Student: Which surface does this minibinder cover on its target, an HTH marR-type domain-containing protein from an unclassified Cellulomonas?

The target is MGGTMVRSATEEALLEAARGLMRISLHAADGVGDVSVVQLRALTVLDHLGQANLGDLADRMGVTPSTTSRLVDRLVVAGLVERATAEHSRREVTLRLTTHGRATLQRYDDLRLAALQGLLATLPDPEREVALRGLLALGSGAAAVGRS

The starting binder is MSEERKKALEKFISDLREFAKGAPSEIKELVAEAIDFAIDMAGNEDFDFEEFLELTKEEVRRKLERQ

Backbone model:
Amino acid sequence: MGGTMVRSATEEALLEAARGLMRISLHAADGVGDVSVVQLRALTVLDHLGQANLGDLADRMGVTPSTTSRLVDRLVVAGLVERATAEHSRREVTLRLTTHGRATLQRYDDLRLAALQGLLATLPDPEREVALRGLLALGSGAAAVGRS
Amino acid sequence: MSEERKKALEKFISDLREFAKGAPSEIKELVAEAIDFAIDMAGNEDFDFEEFLELTKEEVRRKLERQ
């Protein structure tokens, strides 16, 4: 029909929900101080990996090693990330979060969680349960996207 | 990279630099970081430059409000 240029109400609602979740993340980033959203993404990825070389971090972030290296340099200067020599390779340098980096990321996650819980609390109990189940289902699906 | 994607990247850089014109050095550093990221993501056909531009502008606005 004539729907190629016009979104359905459902599609509009999904897009608005996604934008709302992004705004929550942006607001939480402001709450953790002098750390950019791009930097917080790097910390999140590195925390998920545990530790990684520069290439692995760059690959997971979808950017070049050059851009990743500059980002890592800023994170090291900020005391959020540290470099170490890999245990099984004398030439390989690994990256991991410092104690400060983990605390910063935990603060970011806590702020995002508090915002989501506050939003859910505005809903009547039956709607809250439905919304929570929907979010958990989407979270499980989103976690699987990066594995294929 | 497609010609359309090249134009989108050029617009992103131009719009963001104009938006941050006269901003404090901290803001200019944030903008430089965003531009580096966008240049690399230009090869990713799923990357939405317009959305990232608006996200970056909002981040800049919030940081300016704290100063």

Tutor: It covers a mostly helical surface mixing nonpolar patches with charges. Binder helix 2 lies against target Val63, Thr64, Arg70 and Arg74, while helix 3 crosses target Met22, Leu26, Asp30 and Val37. Every structure and binding effect here is computed rather than measured.

Student: Each step is compared with the working design, the best so far. What does K63H do?

Tutor: It is predicted to be deleterious. Binder Lys63, in helix 3, only grazes target Asp30, Gly33 and Val35, yet with histidine the binder cannot be placed reliably. Such light contacts do not explain the result. Lysine stays.

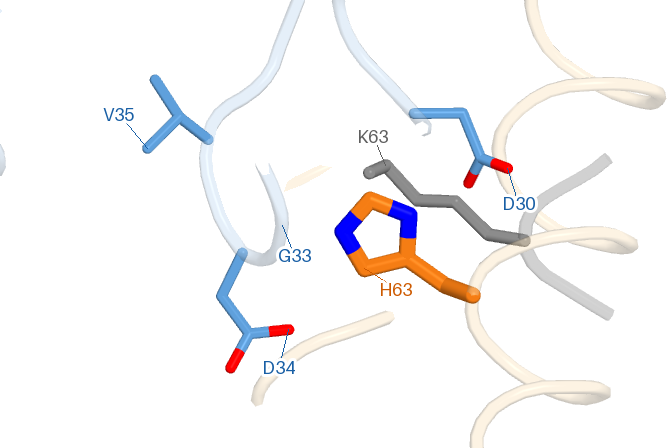
K63H near target Asp30, Gly33, Asp34 and Val35, with the old side chain gray, the new one orange and target residues blue. Throughout, dashed lines are the polar contacts of just the one model drawn; only those that persist from model to model count as bonds in the text.

Student: What about E58K, on the same helix?

Tutor: The prediction is neutral. Binder Glu58 rests against target Leu26, whereas lysine forms a salt bridge with target Asp30. Other contacts shift, with binder Arg62 losing its hydrogen bond to target His27, so gains and losses may cancel. Glutamate remains.

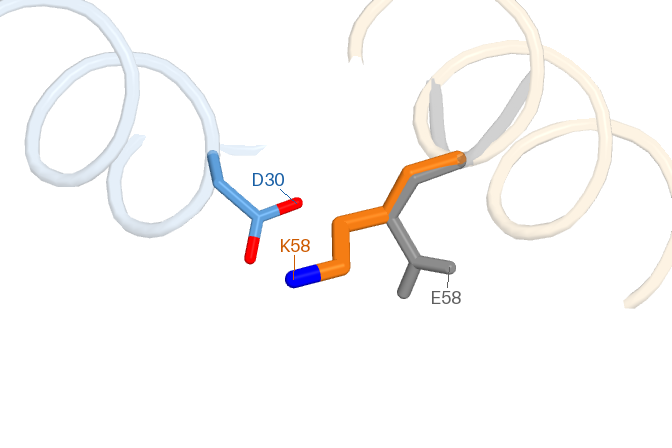
E58K beside target Asp30, with the old binder overlaid on the new pose.

Student: And F37D, in helix 2?

Tutor: Computed binding goes down. Binder Phe37 lies against target Val63, and the aspartate variant has no dependable pose. A small charged group is probably a poor substitute for an aromatic ring on this nonpolar patch, so phenylalanine is retained.

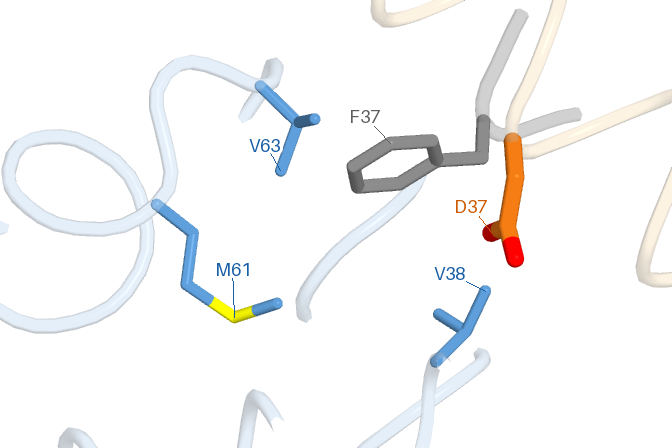
F37D overlaid on the earlier pose, near target Val38, Met61 and Val63.

Student: How does L30Q fare?

Tutor: The modelled interface improves. Binder Leu30, in helix 2, has no lasting target contact, but glutamine reaches target Ser36, and binder Glu33 gains contact with target Val38. An amide plausibly suits this polar loop residue better than a hydrocarbon does. L30Q enters the working design.

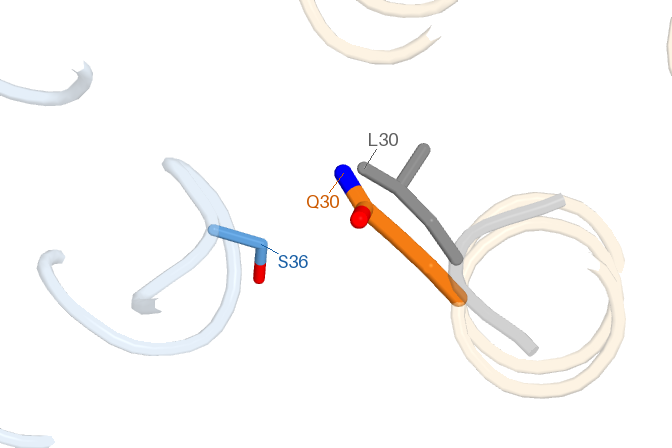
L30Q beside target Ser36.

Student: What happens with E33K and E51Q together?

Tutor: They are predicted to be severely damaging. Binder Glu33, in helix 2, hydrogen-bonds to target Ser36 and Gln39 and forms a salt bridge with target Arg74; binder Glu51, in helix 3, touches target Met22. The variant cannot be positioned with confidence and is dropped. Lysine may repel that arginine, but this step separates neither mutation's effect.

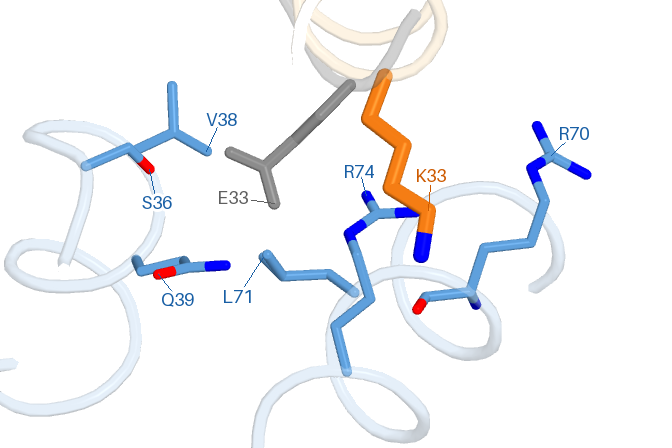
E33K overlaid on the earlier pose, near target Ser36, Gln39, Arg70 and Arg74.

Student: And E33D alone?

Tutor: It is predicted to be tolerated, with little net change. The shorter acid gives up the hydrogen bonds to target Ser36 and Gln39 but still pairs with target Arg74, while binder Glu51 gains a salt bridge to target Arg19. Charge may matter more than reach here. The working design keeps glutamate.

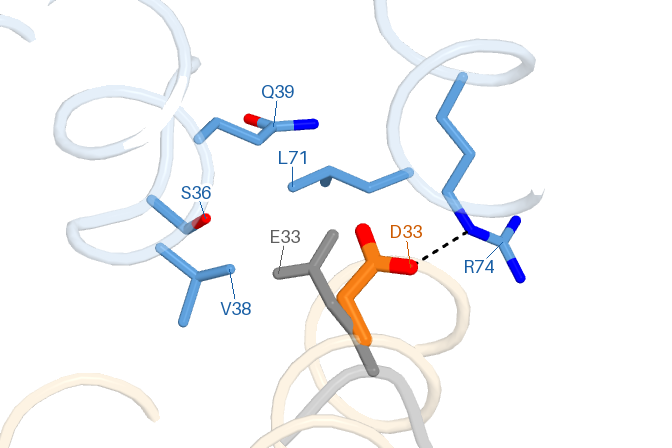
E33D among target Ser36, Gln39, Leu71 and Arg74.

Student: What about combining E33Q, D40Q, E51I and L55N?

Tutor: The modelled interface deteriorates sharply. Binder Glu33 loses the charge that pairs with target Arg74, and binder Asp40, which hydrogen-bonds to target Thr64 and Thr67, is replaced. So are binder Glu51 and Leu55, which touch target Met22 and Leu26 respectively. No trustworthy pose emerges, blame cannot be assigned, and all four are discarded.

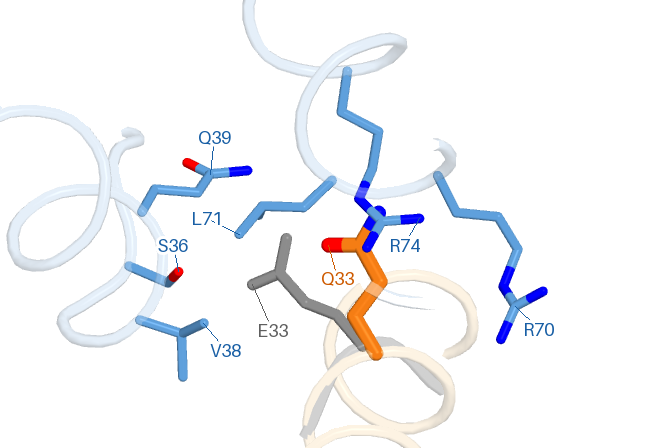
E33Q overlaid on the earlier pose, near target Ser36, Gln39 and Arg74.

Student: What does Q30G do?

Tutor: It is predicted to be deleterious. Glycine loses the packing against target Ser36 and merely brushes target Arg74, while binder Glu58 and Glu59 lose contact with target Leu26. Glycine also tends to loosen helices, which may contribute. Glutamine stays.

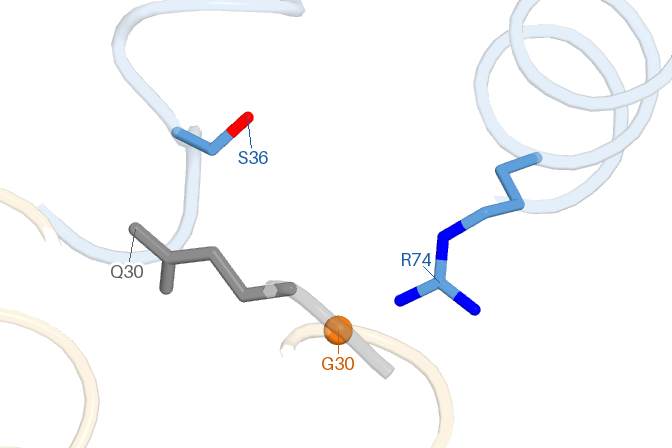
Q30G with target Ser36 and Arg74.

Student: And E51M?

Tutor: Computed binding goes up greatly. Binder Glu51 touches only target Met22, whereas methionine spreads across target Ala18, Arg19 and Met22. Its flexible nonpolar chain probably fits this helical face better. Binder Glu54 also gains salt bridges to target Arg19 and Arg23. E51M is carried forward.

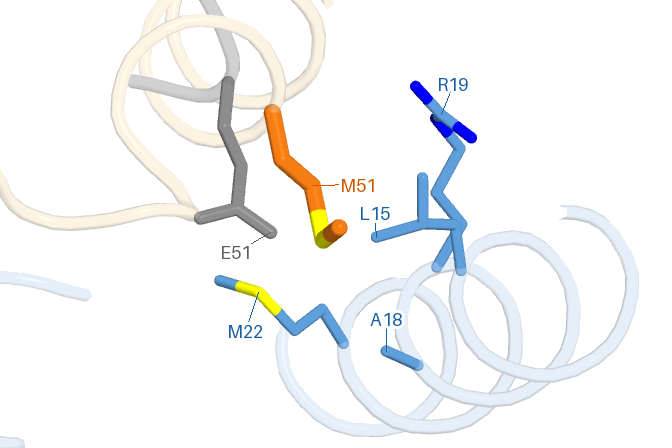
E51M near target Leu15, Ala18, Arg19 and Met22.

Student: How do Q30L, M51E, K63R and L64R fare together?

Tutor: They are predicted to be highly damaging. Beforehand, binder Gln30 touches target Ser36, binder Met51 covers the patch around target Met22, binder Lys63 hydrogen-bonds to the backbone of target Val35, and binder Leu64 has no steady partner. Afterwards the pose is uncertain. Undoing two favorable mutations is a likely cause, though the arginines may contribute. None is kept.

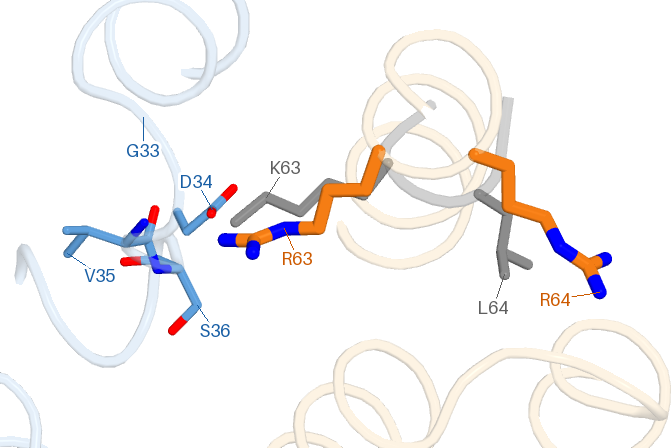
K63R and L64R near target Gly33, Asp34, Val35 and Ser36.

Student: What about M41R, in helix 2?

Tutor: Computed binding goes down steeply. Binder Met41 has no persistent target contact. Arginine reaches target Gly62 and Val63 and hydrogen-bonds to the backbone of target Met61, but it also approaches the target's own Arg41, and binder Phe37 loses contact with target Thr67 and Leu71. Repulsion and disturbed packing probably outweigh the gains, so methionine remains.

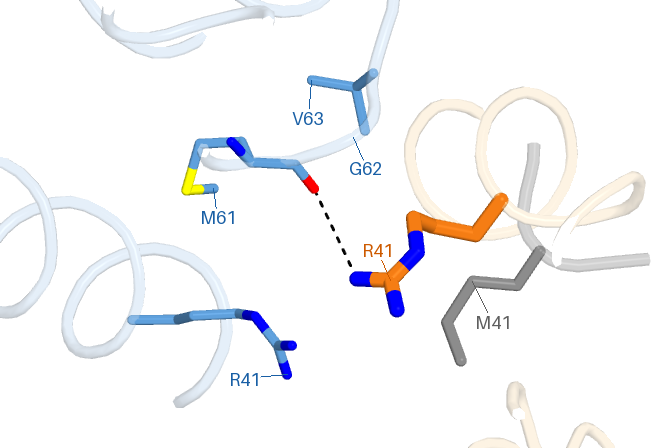
M41R near target Arg41, Met61, Gly62 and Val63.

Student: What comes of K7E, F19K, E26K and L55Q?

Tutor: The set is predicted to be beneficial. Binder positions 7 and 19, in helix 1, have no steady target contact before or after. In helix 2, binder Lys26 makes a new salt bridge to target Asp34. Binder Gln55 lies on target Met22 and Leu26, where leucine touches Met22 and Arg23. Binder Asp48 also pairs with target Arg41, although salt bridges to target Arg23 disappear. All four join the working design, with no single one earning the credit.

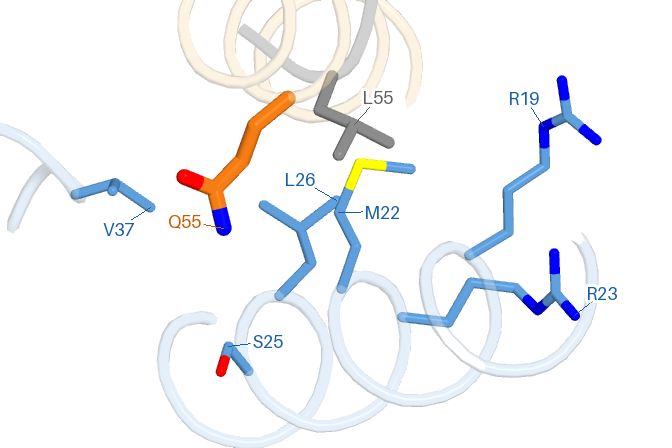
L55Q among target Met22, Arg23, Leu26 and Val37.

Student: And E33D with T56V?

Tutor: The modelled interface improves. Binder Asp33 again keeps the salt bridge to target Arg74 while losing glutamate's hydrogen bonds, and binder position 56, in helix 3, makes no lasting contact either way. Binder Glu29 now pairs with that arginine too. At target Asp34, binder Gln30 gains a hydrogen bond to the backbone as binder Lys26 loses its salt bridge. E33D alone is neutral in an earlier design, so the gain could reflect valine or the changed surroundings. Both are kept.

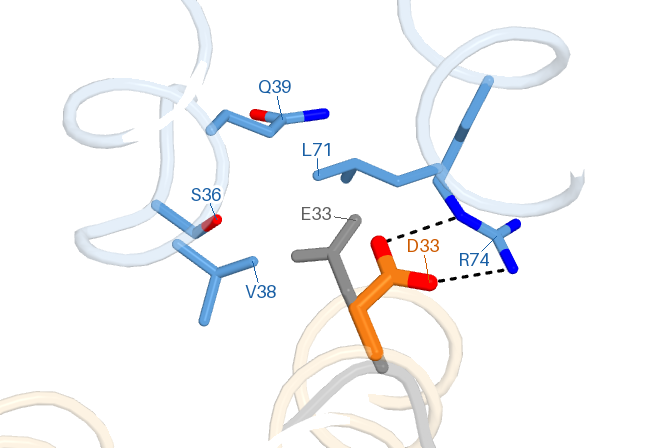
E33D with target Ser36, Val38, Gln39, Leu71 and Arg74.

Student: What does D40T do?

Tutor: It is predicted to be damaging. Binder Asp40, in helix 2, hydrogen-bonds to target Thr67 and to both the backbone and side chain of target Thr64. Threonine retains only the contact with target Val63, presumably because one hydroxyl cannot replace a carboxylate in that network. Aspartate stays.

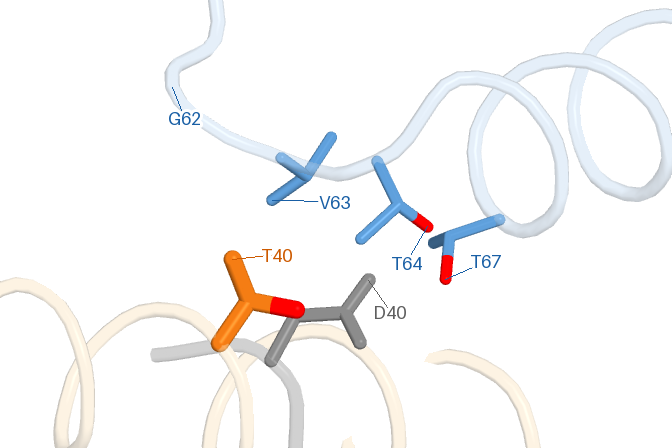
D40T near target Gly62, Val63, Thr64 and Thr67.

Student: And E59Q, in helix 3?

Tutor: Computed binding is about unchanged. Both side chains touch target Ser36 and hydrogen-bond to the backbone of target Val37, suggesting that the charge is dispensable. Glutamine adds contact with target Leu26 and a hydrogen bond to the backbone of target Val35, without evident benefit, and is not adopted.

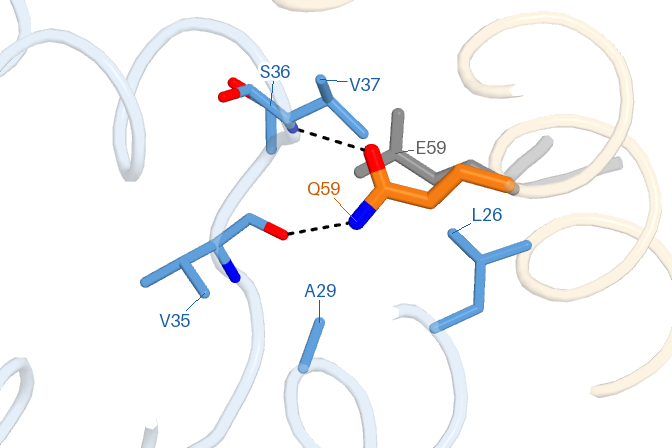
E59Q near target Leu26, Val35, Ser36 and Val37.

Student: What about K26D, Q30L, Q55L and R62E?

Tutor: The modelled interface deteriorates greatly. Binder Asp26 puts a like charge beside target Asp34, which lysine only skims, and binder Leu30 loses the hydrogen bond to that residue's backbone. Binder Leu55 keeps glutamine's partners. Binder Glu62 forfeits arginine's salt bridge to target Asp30 and hardly reaches target Leu26. Acids facing an acidic stretch are a plausible cause, though no mutation is isolated. The set is rejected.

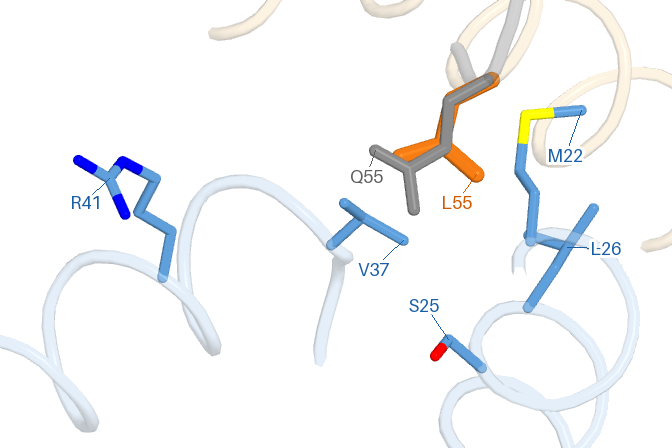
Q55L among target Met22, Ser25, Leu26, Val37 and Arg41.

Student: Which design is best overall?

Tutor: The one carrying K7E, F19K, E26K, L30Q, E33D, E51M, L55Q and T56V. Its predicted binding is far better than the start's, and its interface is modelled with confidence.

Its sequence is MSEERKEALEKFISDLREKAKGAPSKIKEQVADAIDFAIDMAGNEDFDFEMFLEQVKEEVRRKLERQ

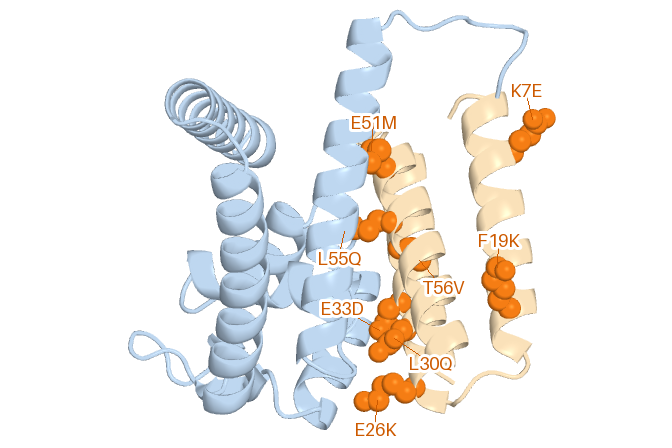
The final complex, with the target pale blue, the binder pale orange and side chains that differ from the start as orange spheres.

Student: So what does this target want from a binder?

Tutor: On binder helix 2, the predictions favor acids at 29, 33 and 36 facing target Arg74 and Arg70, a large nonpolar residue at 37 by target Val63, and aspartate at 40 for target Thr64 and Thr67. Glutamine at binder position 30 suits the target loop from Asp34 to Ser36.

On binder helix 3, methionine at 51 gives the largest predicted gain, although it is not among the final model's steady contacts. Binder Gln55 covers target Met22 and Leu26, glutamate or glutamine at 59 meets the backbone of target Val37, and binder Lys63 that of target Val35. Binder Glu54 pairs with target Arg19, and binder Arg62 and Arg66 with target Asp30.

The predictions disfavor glycine at binder position 30, aspartate at 37, threonine at 40, arginine at 41 and histidine at 63. Less directly, the combined mutations argue against positive charge beside target Arg74 and acids beside target Asp30 or Asp34.